The target was a DUF2059 domain-containing protein from Chlamydiota.

Target sequence: MSNLTKKKDIIELIRWCVLTPEALDQVLYGYVIAALGDRKDNPKLIIDIVKKKVTEDSFIEQFVPAFDAKCTHEEIKYLLDFYKSDVMKKFMAGKNISTPIFEAFNTIIKEVLETSK

Starting minibinder sequence: MKKTRIELLFEIRDKMIEGIEKEVDEEVEKARKTGDPKETAEVLAFGLIMKDIVLQVIGKNVAEEAENQ

The predicted pose of the binder on its target:
């Protein structure tokens, strides 16, 4: 009973913070393009298939042990409430808030690429 | 033989994630000494947000490298 409720909350947390549509699109697009190489004519189809599979409970359950080992159930509940909060919804919807951080990371990454020849 | 730029991007991704996880582990250890699970959850949330940003920026750069062949 108790372990099943923690596991259920962890699965919901993963769906809210790790598997958001925007995060999946960015991660999968780069990975799929790199894996396809010169066969780039169907990346959207592959992305849609993978997105469907990674949202299945059987796939998500593989990541539950890591959260279970690192977090108490009470911590998971606070995290879930935070990600469902209006503050987090504004943060995720307002690219103007996150964009400077994104651009700062992007600048550093491009600089490292240029100096690592 | 030198690494491709895409291989380098994956290494940068892994190193940035590792650094974030190390920092989070250290801050979680401190936060748990307070006895307030809210403080620990805030550190965990910061770590998850930072990792999400890293994954998105790296993914964008990988796509650009693959398309600008």
């Amino acid at each position: 009973m108790s372990n099943l409720t923690k596991k259920k909350d962890i699965i919901e947390l993963i769906r809210w913070c790790v598997l958001t549509p925007e995060a999946l699109d960015q991660v999968l697009y780069g990975y799929v393009i790199a894996a396809l190489g010169d066969r780039k004519d169907n990346p959207k189809l592959i992305i849609d298939i993978v997105k469907k599979k990674v949202t299945e409970d059987s796939f998500i359950e593989q990541f539950v042990p890591a959260f279970d080992a690192k977090c108490t159930h009470e911590e998971i509940k606070y995290l879930l409430d935070f990600y469902k909060s209006d503050v987090m919804k504004k943060f995720m919807a307002g690219k103007n808030i996150s964009t400077p951080i994104f651009e700062a990371f992007n600048t550093i990454i491009k600089e490292v690429l240029e100096t690592s020849k | 033989m030198k690494k491709t730029r895409i291989e380098l991007l994956f290494e940068i991704r892994d190193k940035m994630i590792e650094g974030i996880e190390k920092e989070v582990d250290e801050e979680v250890e401190k936060a748990r000494k307070t006895g307030d699970p809210k403080e620990t959850a805030e550190v965990l949330a910061f770590g998850l947000i930072m990792k999400d940003i890293v994954l998105q920026v790296i993914g964008k750069n990988v796509a650009e490298e693959a398309e600008n062949q």

All structures and effects on binding described here were computed by a predictive model, not measured in a laboratory.

## Mutant 1: L48E, E65R

With L48E and E65R, the design was expected to be a weaker binder than the starting sequence. Binder L48 had rested against target Y83, while binder E65 had only grazed target L113. The mutant could not be placed reliably on the target, so its new contacts were unknown. Putting a charge into a nonpolar contact at position 48 was a plausible cause, although E65R could not be excluded.

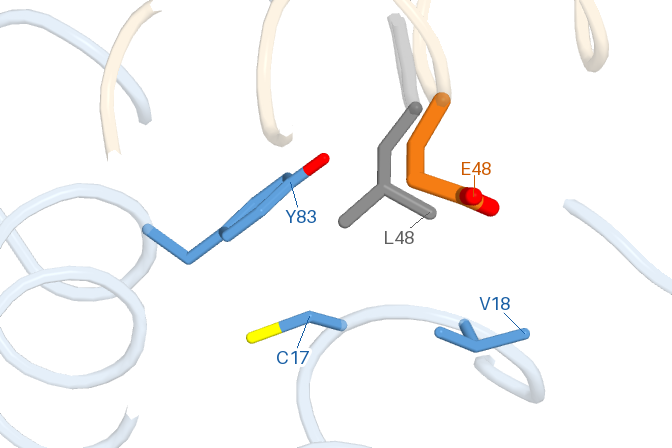
Binder substitution L48E, with the old side chain in gray, the new one in orange and target residues C17, V18 and Y83 in blue. The close-ups each come from a single predicted structure, whose polar contacts are dashed; the discussion ignores those that don't recur across predictions.

## Mutant 2: D25W, M50L, Q56F

Together, D25W, M50L and Q56F were predicted to be harmless but no improvement, and were not kept. Binder W25 lay against target K70, replacing the salt bridge from D25, and binder L50 met target F105 as methionine had. Binder position 56 kept target Q26 and exchanged A23 for F102, but binder V57 and K60 lost that same phenylalanine. The gains and losses may have cancelled.

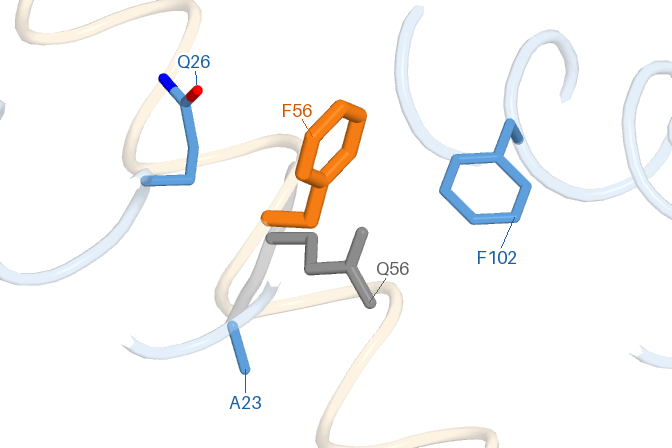
Binder substitution Q56F with target A23, Q26 and F102.

## Mutant 3: M16F, V62L

The pair M16F and V62L was predicted to stabilize the complex, and this mutant became the best design so far. In the binder's first helix, F16 kept methionine's contacts with target F105 and I109 and added I108. In the second helix, binder V62 had touched only target G30, whereas leucine also reached Y31 and A34. Both larger side chains appeared to cover more nonpolar surface, so neither could take the credit alone.

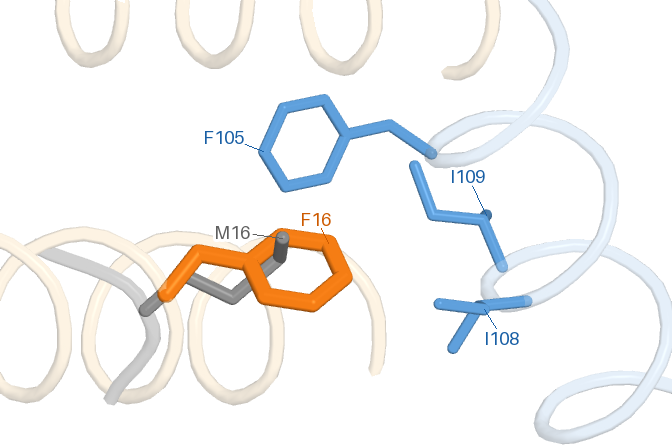
Binder substitution M16F with target F105, I108 and I109.

## Mutant 4: I49Y, M50L

Adding I49Y and M50L was predicted to be helpful, and both were carried forward. Binder I49 had leaned on target F82 and M88. Tyrosine instead met target M92, S98 and I101 and hydrogen-bonded to the backbone of S98. Binder L50 only brushed target I101 and F105, which methionine had contacted more fully. Tyrosine's combination of a ring for packing and a polar tip was the likelier explanation, though it was not tested alone.

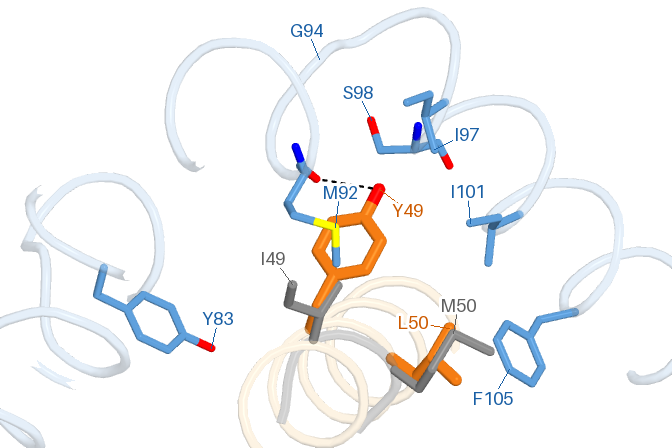
Binder substitutions I49Y and M50L with target residues including M92, S98, I101 and F105.

## Mutant 5: A41K, I53F, E64G

A41K, I53F and E64G were predicted to destabilize the complex severely. In the best design so far, binder A41 sat against target Y78 and L79, binder I53 nestled among target S98, I101, F102 and F105, and binder E64 formed a salt bridge with target K110. No dependable arrangement emerged for the mutant. Lysine and phenylalanine may have crowded their sites, while glycine removed a charge and could have loosened the helix.

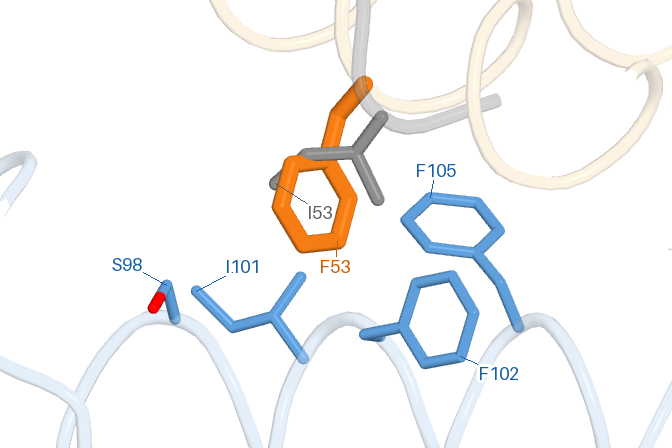
Binder substitution I53F with target S98, I101, F102 and F105.

## Mutant 6: Q56L, G59I

The mutant carrying Q56L and G59I was expected to be a far weaker binder. Binder Q56 had lightly touched target Q26, V27 and F102, and binder G59 had skimmed target V27, G30 and Y31. The new complex was too uncertain to interpret. Because glycine lets helices approach closely, one possibility was that a branched isoleucine did not fit at position 59.

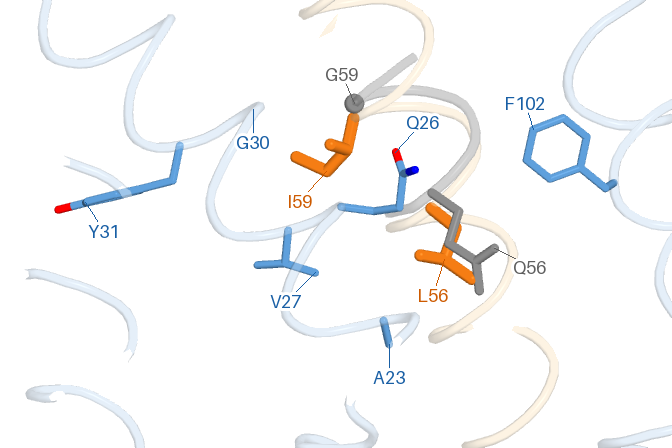
Binder substitutions G59I and Q56L with target residues including Q26, V27, G30, Y31 and F102.

## Mutant 7: T40N, A66I

T40N with A66I was predicted to leave stability about the same, and neither was retained. Binder N40 preserved the hydrogen bond and packing that threonine had offered target E75. Binder I66 kept target I33 and added A34, while binder R13 lost target Y31. Both substituted positions seemed to tolerate the change.

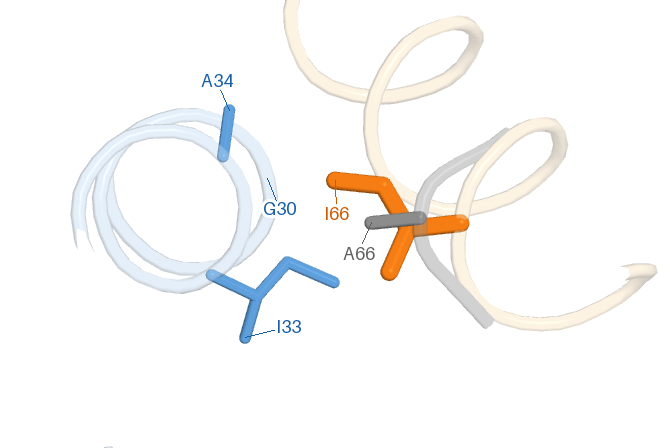
Binder substitution A66I with target G30, I33 and A34.

## Mutant 8: I58Y, A63S

Introducing I58Y and A63S was predicted to be very harmful. Binder I58 had contacted target I109, and binder A63 had faced target Y29. With no trustworthy structure for the mutant, the cause remained open. Tyrosine may have been too bulky for position 58, and serine is both more polar and less favorable in a helix than alanine.

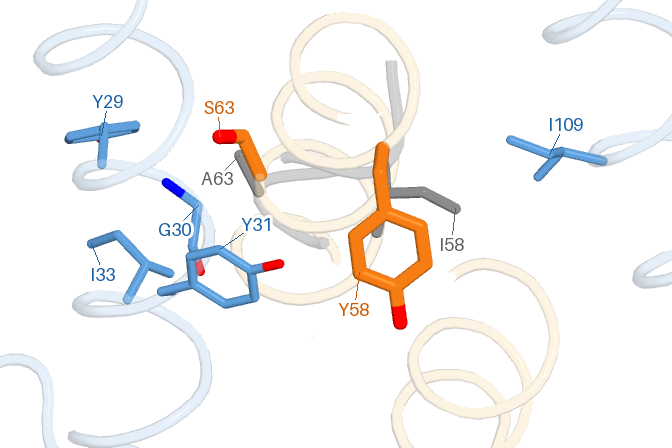
Binder substitutions A63S and I58Y with target Y29, G30, Y31, I33 and I109.

## Mutant 9: Y49I, I53Y

Combining the reversion Y49I with I53Y gave what was expected to be a weaker binder. Binder position 49 lost target M92, S98 and I101, along with its hydrogen bond, and only grazed target F82 and Y83. Binder Y53 kept target I101 and F105 but traded S98 and F102 for F91 and T99. The salt bridge from binder D25 to target K70 also disappeared. A tyrosine one helical turn away apparently could not stand in for Y49.

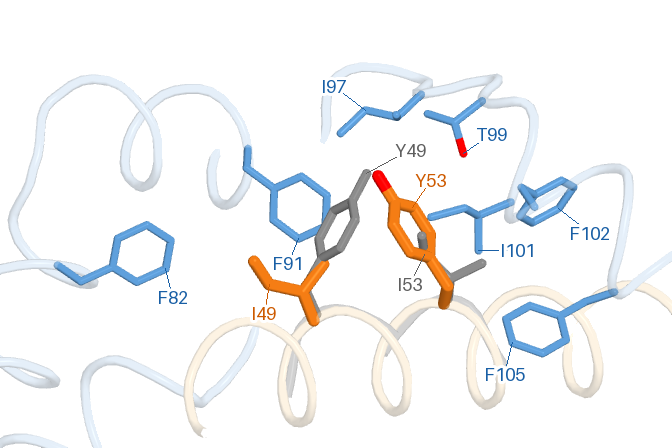
Binder substitutions I53Y and Y49I with target residues including F82, F91, T99, I101 and F105.

## Mutant 10: R5Y, L8W

R5Y and L8W, near the binder's amino terminus, were predicted to destabilize the complex. Binder Y5 still touched target L113 but lacked arginine's hydrogen bond to its backbone. Binder W8 kept leucine's contact with target L113 and extended to S116. The added aromatic surface may not have repaid the lost bond, though contacts also shifted farther away.

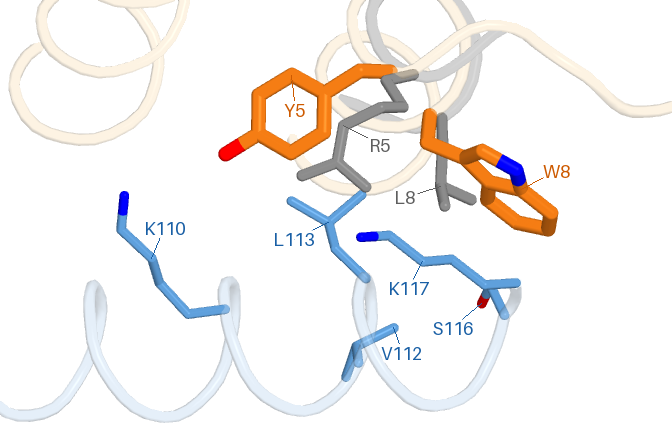
Binder substitutions R5Y and L8W with target K110, V112, L113, S116 and K117.

## Mutant 11: F16M, L55Q, G59A

As a set, F16M, L55Q and G59A were predicted to be harmless, and the best design so far stayed as it was. Returning binder position 16 to methionine gave up target I108. Meanwhile, binder Q55 hydrogen-bonded to target Y31, and binder A59 settled against target V27 and Y31, where the old residues had made only glancing contact. Gains around Y31 may have offset the loss of the ring.

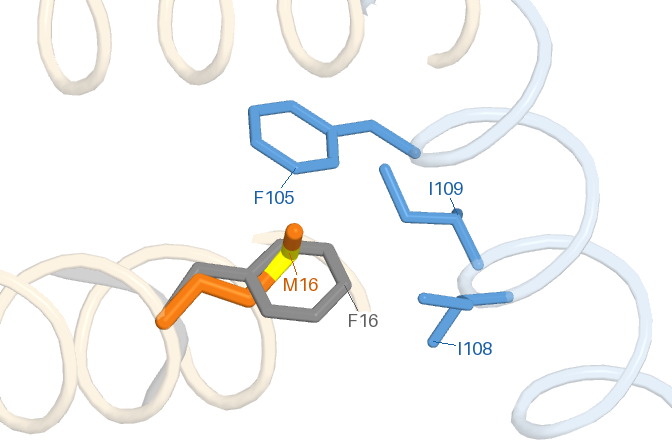
Binder substitution F16M with target F105, I108 and I109.

## Mutant 12: R32W, I53M, N61M

A much weaker binder was expected from R32W, I53M and N61M. Binder R32 had formed a salt bridge with target E75 and a hydrogen bond to the backbone of target K70, and binder N61 had hydrogen-bonded to target N106 and K110. The mutant's position on the target was unresolved, but tryptophan and methionine were poorly equipped for those polar roles. Flexible M53 may also have fitted less well than isoleucine beside target I101, F102 and F105.

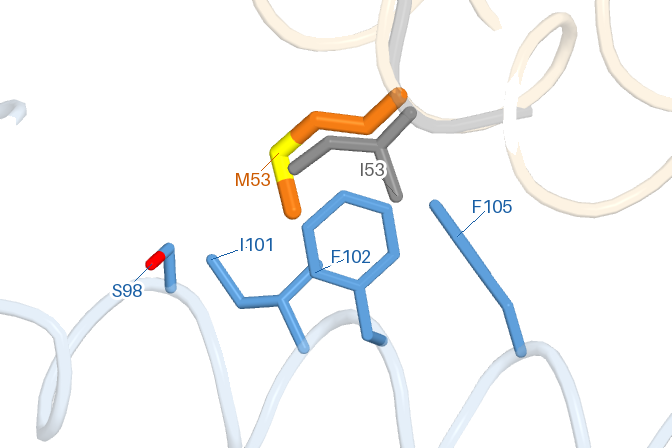
Binder substitution I53M with target S98, I101, F102 and F105.

## Mutant 13: L48F, A66S

L48F and A66S were predicted neither to stabilize nor to destabilize the complex, and were left behind. Binder F48 kept target Y83 and added F67 and L79, while neighboring binder L44 lost target C71. Binder S66 touched target I33 as alanine had. Position 48 seemed to accept a larger hydrophobic residue, but the extra contacts brought this mutant no net gain.

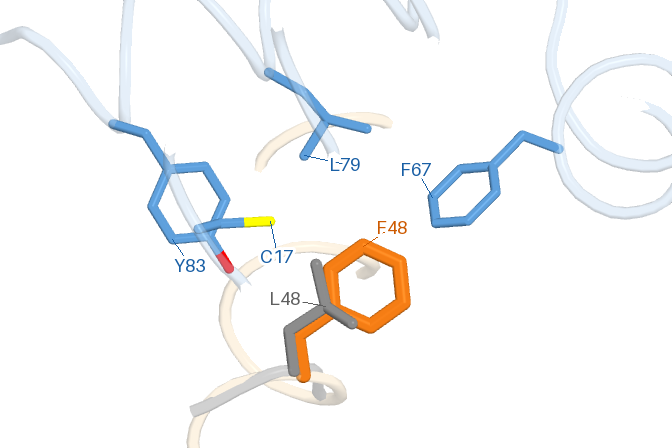
Binder substitution L48F with target C17, F67, L79 and Y83.

## Mutant 14: F10Y, E42L

With F10Y and E42L, the mutant was expected to be a stronger binder and became the best design so far. Binder Y10 lay against target Y31 just as phenylalanine had. Binder E42 had lacked a consistent partner, whereas leucine reached target F82, and binder L50 now engaged target I101. Offering an aromatic ring a nonpolar neighbor in place of a charge was the more visible explanation, although Y10 may have contributed.

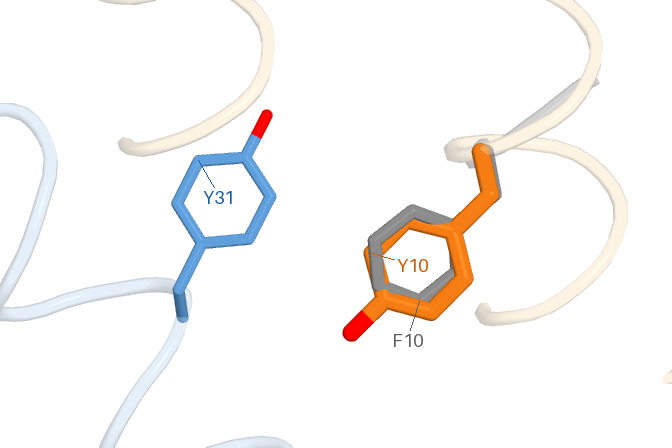
Binder substitution F10Y with target Y31.

## Mutant 15: L44N, Y49F

The combination of L44N and Y49F was predicted to be harmful. Binder N44 kept target L79 but lost C71, placing a polar amide at a largely nonpolar site. Binder F49 retained target F91 and S98 and exchanged M92 for I97 and I101, but without a hydroxyl it could not bond to the S98 backbone. Either change could have been responsible.

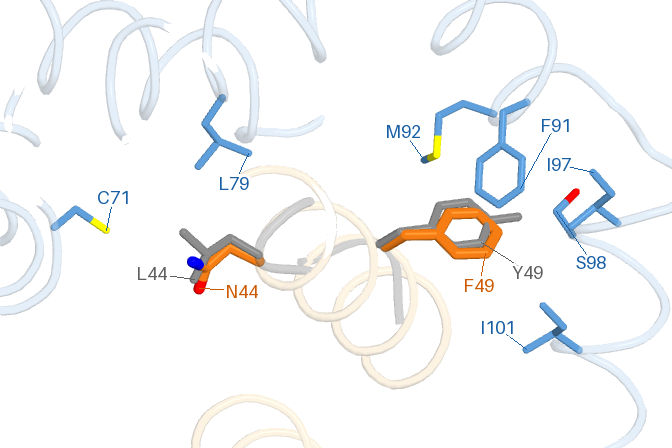
Binder substitutions Y49F and L44N with target residues including C71, L79, F91, M92 and S98.

## Mutant 16: L44I, L62V

L44I and the reversion L62V were predicted to destabilize the complex. Binder I44 held target L79 but not C71, and binder V62 kept target G30 and Y31 but fell short of A34. Leucine's shape may have suited both sites better. Since C71 had been lost without net cost in mutant 13, and L62 had been part of the gain in mutant 3, the shorter reach at position 62 was a reasonable suspect.

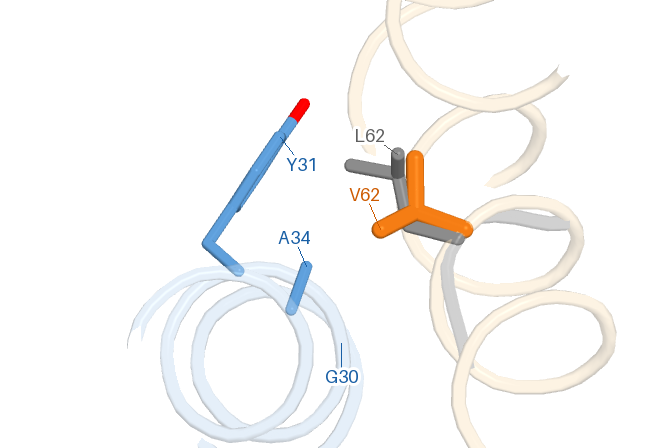
Binder substitution L62V with target G30, Y31 and A34.

## Mutant 17: T40A, V54A, G59A

The substitutions T40A, V54A and G59A were predicted to be helpful, and all were carried forward. Binder A40 still touched target E75 despite losing threonine's hydrogen bond, and binder A54 kept valine's contact with target F105. Binder A59 fitted against target V27 and Y31, which glycine had only skimmed. A methyl group may have filled a gap too small for the isoleucine of mutant 6, and alanine's preference for helices could have helped at every site.

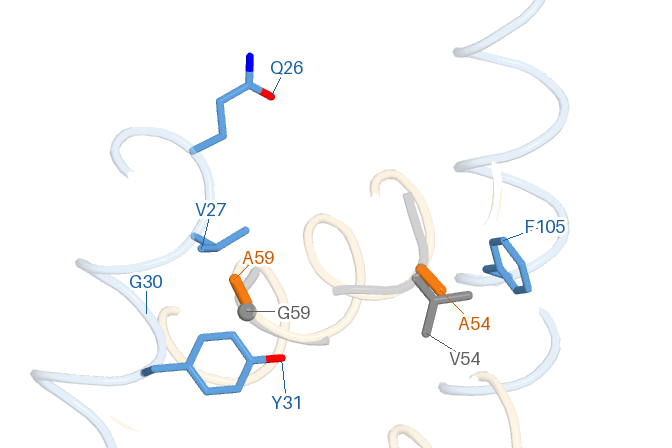
Binder substitutions G59A and V54A with target Q26, V27, G30, Y31 and F105.

## Mutant 18: L55N, V57A

L55N together with V57A was predicted to stabilize the complex, giving a new best design so far. Binder N55 replaced leucine's faint contacts with a hydrogen bond to target Y31, as glutamine had in mutant 11. Binder A57 kept target F102 but gave up F105, N106 and I109, while binder I20 gained target F105 and binder Q56 gained target F102. The new bond may have helped, or the smaller residue may have let its neighbors settle closer.

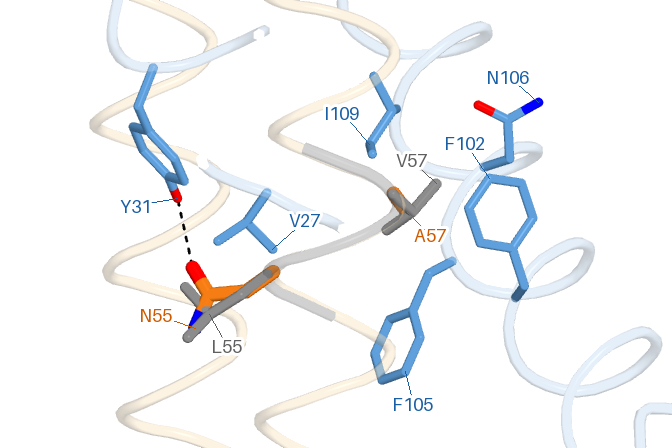
Binder substitutions V57A and L55N with target V27, Y31, F102, F105, N106 and I109.

## Mutant 19: F16H, L44N

The mutant with F16H and L44N was expected to be a weaker binder and was not kept. Binder H16 retained target F105 but lost I108 and I109, and binder N44 retained target L79 but lost C71 and E75. Both substitutions put smaller, more polar side chains against mostly hydrophobic surfaces, which probably accounted for the decline.

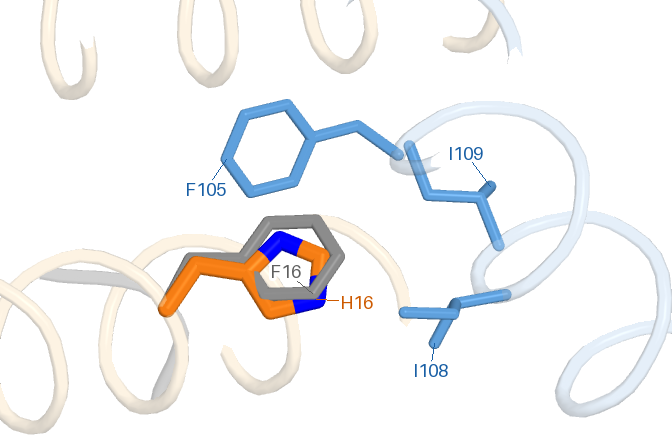
Binder substitution F16H with target F105, I108 and I109.

## The overall best design

Mutant 18 was the best design overall and was expected to be a far stronger binder than the starting sequence. It carried F10Y, M16F, T40A, E42L, I49Y, M50L, V54A, L55N, V57A, G59A and V62L.

Final sequence: MKKTRIELLYEIRDKFIEGIEKEVDEEVEKARKTGDPKEAALVLAFGLYLKDIANQAIAKNLAEEAENQ

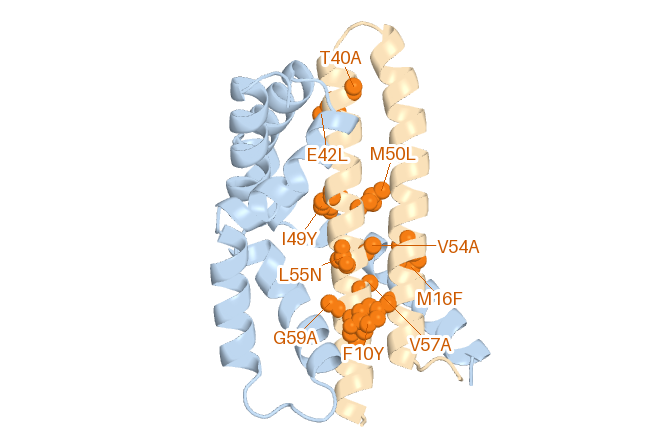
The whole final complex, with the target in pale blue, the binder in pale orange and the side chains that differ from the start as orange spheres.

## What this target wanted from a binder

The predictions favored hydrophobic side chains matched to the available space, although substitutions always came in groups and each preference was therefore an inference. Binder F16, I53 and I58 covered the target helix bearing I101, F102, F105, I108 and I109. Leucines at binder positions 42, 44 and 48 met the target patch around L79, F82 and Y83, with phenylalanine also tolerated at 48. At binder position 49, tyrosine was preferred, combining packing with a hydrogen bond to the backbone of target S98.

Around target Y31, the favored binder had an amide at 55, alanine at 59 and leucine at 62. Alanine also served at binder positions 40, 54 and 57. The best designs preserved polar links from binder R5 to the backbone of target L113, from binder D25 and R32 to target K70 and E75, and from binder N61 and E64 to target N106 and K110.

The predictions disfavored mutants that put polar or charged residues at binder positions 16, 44 or 48, placed bulky ones at 41, 58 or 59, replaced I53, or removed the polar groups of R5, R32, Y49, N61 or E64. They rewarded a close fit with well-placed hydrogen bonds more consistently than added bulk.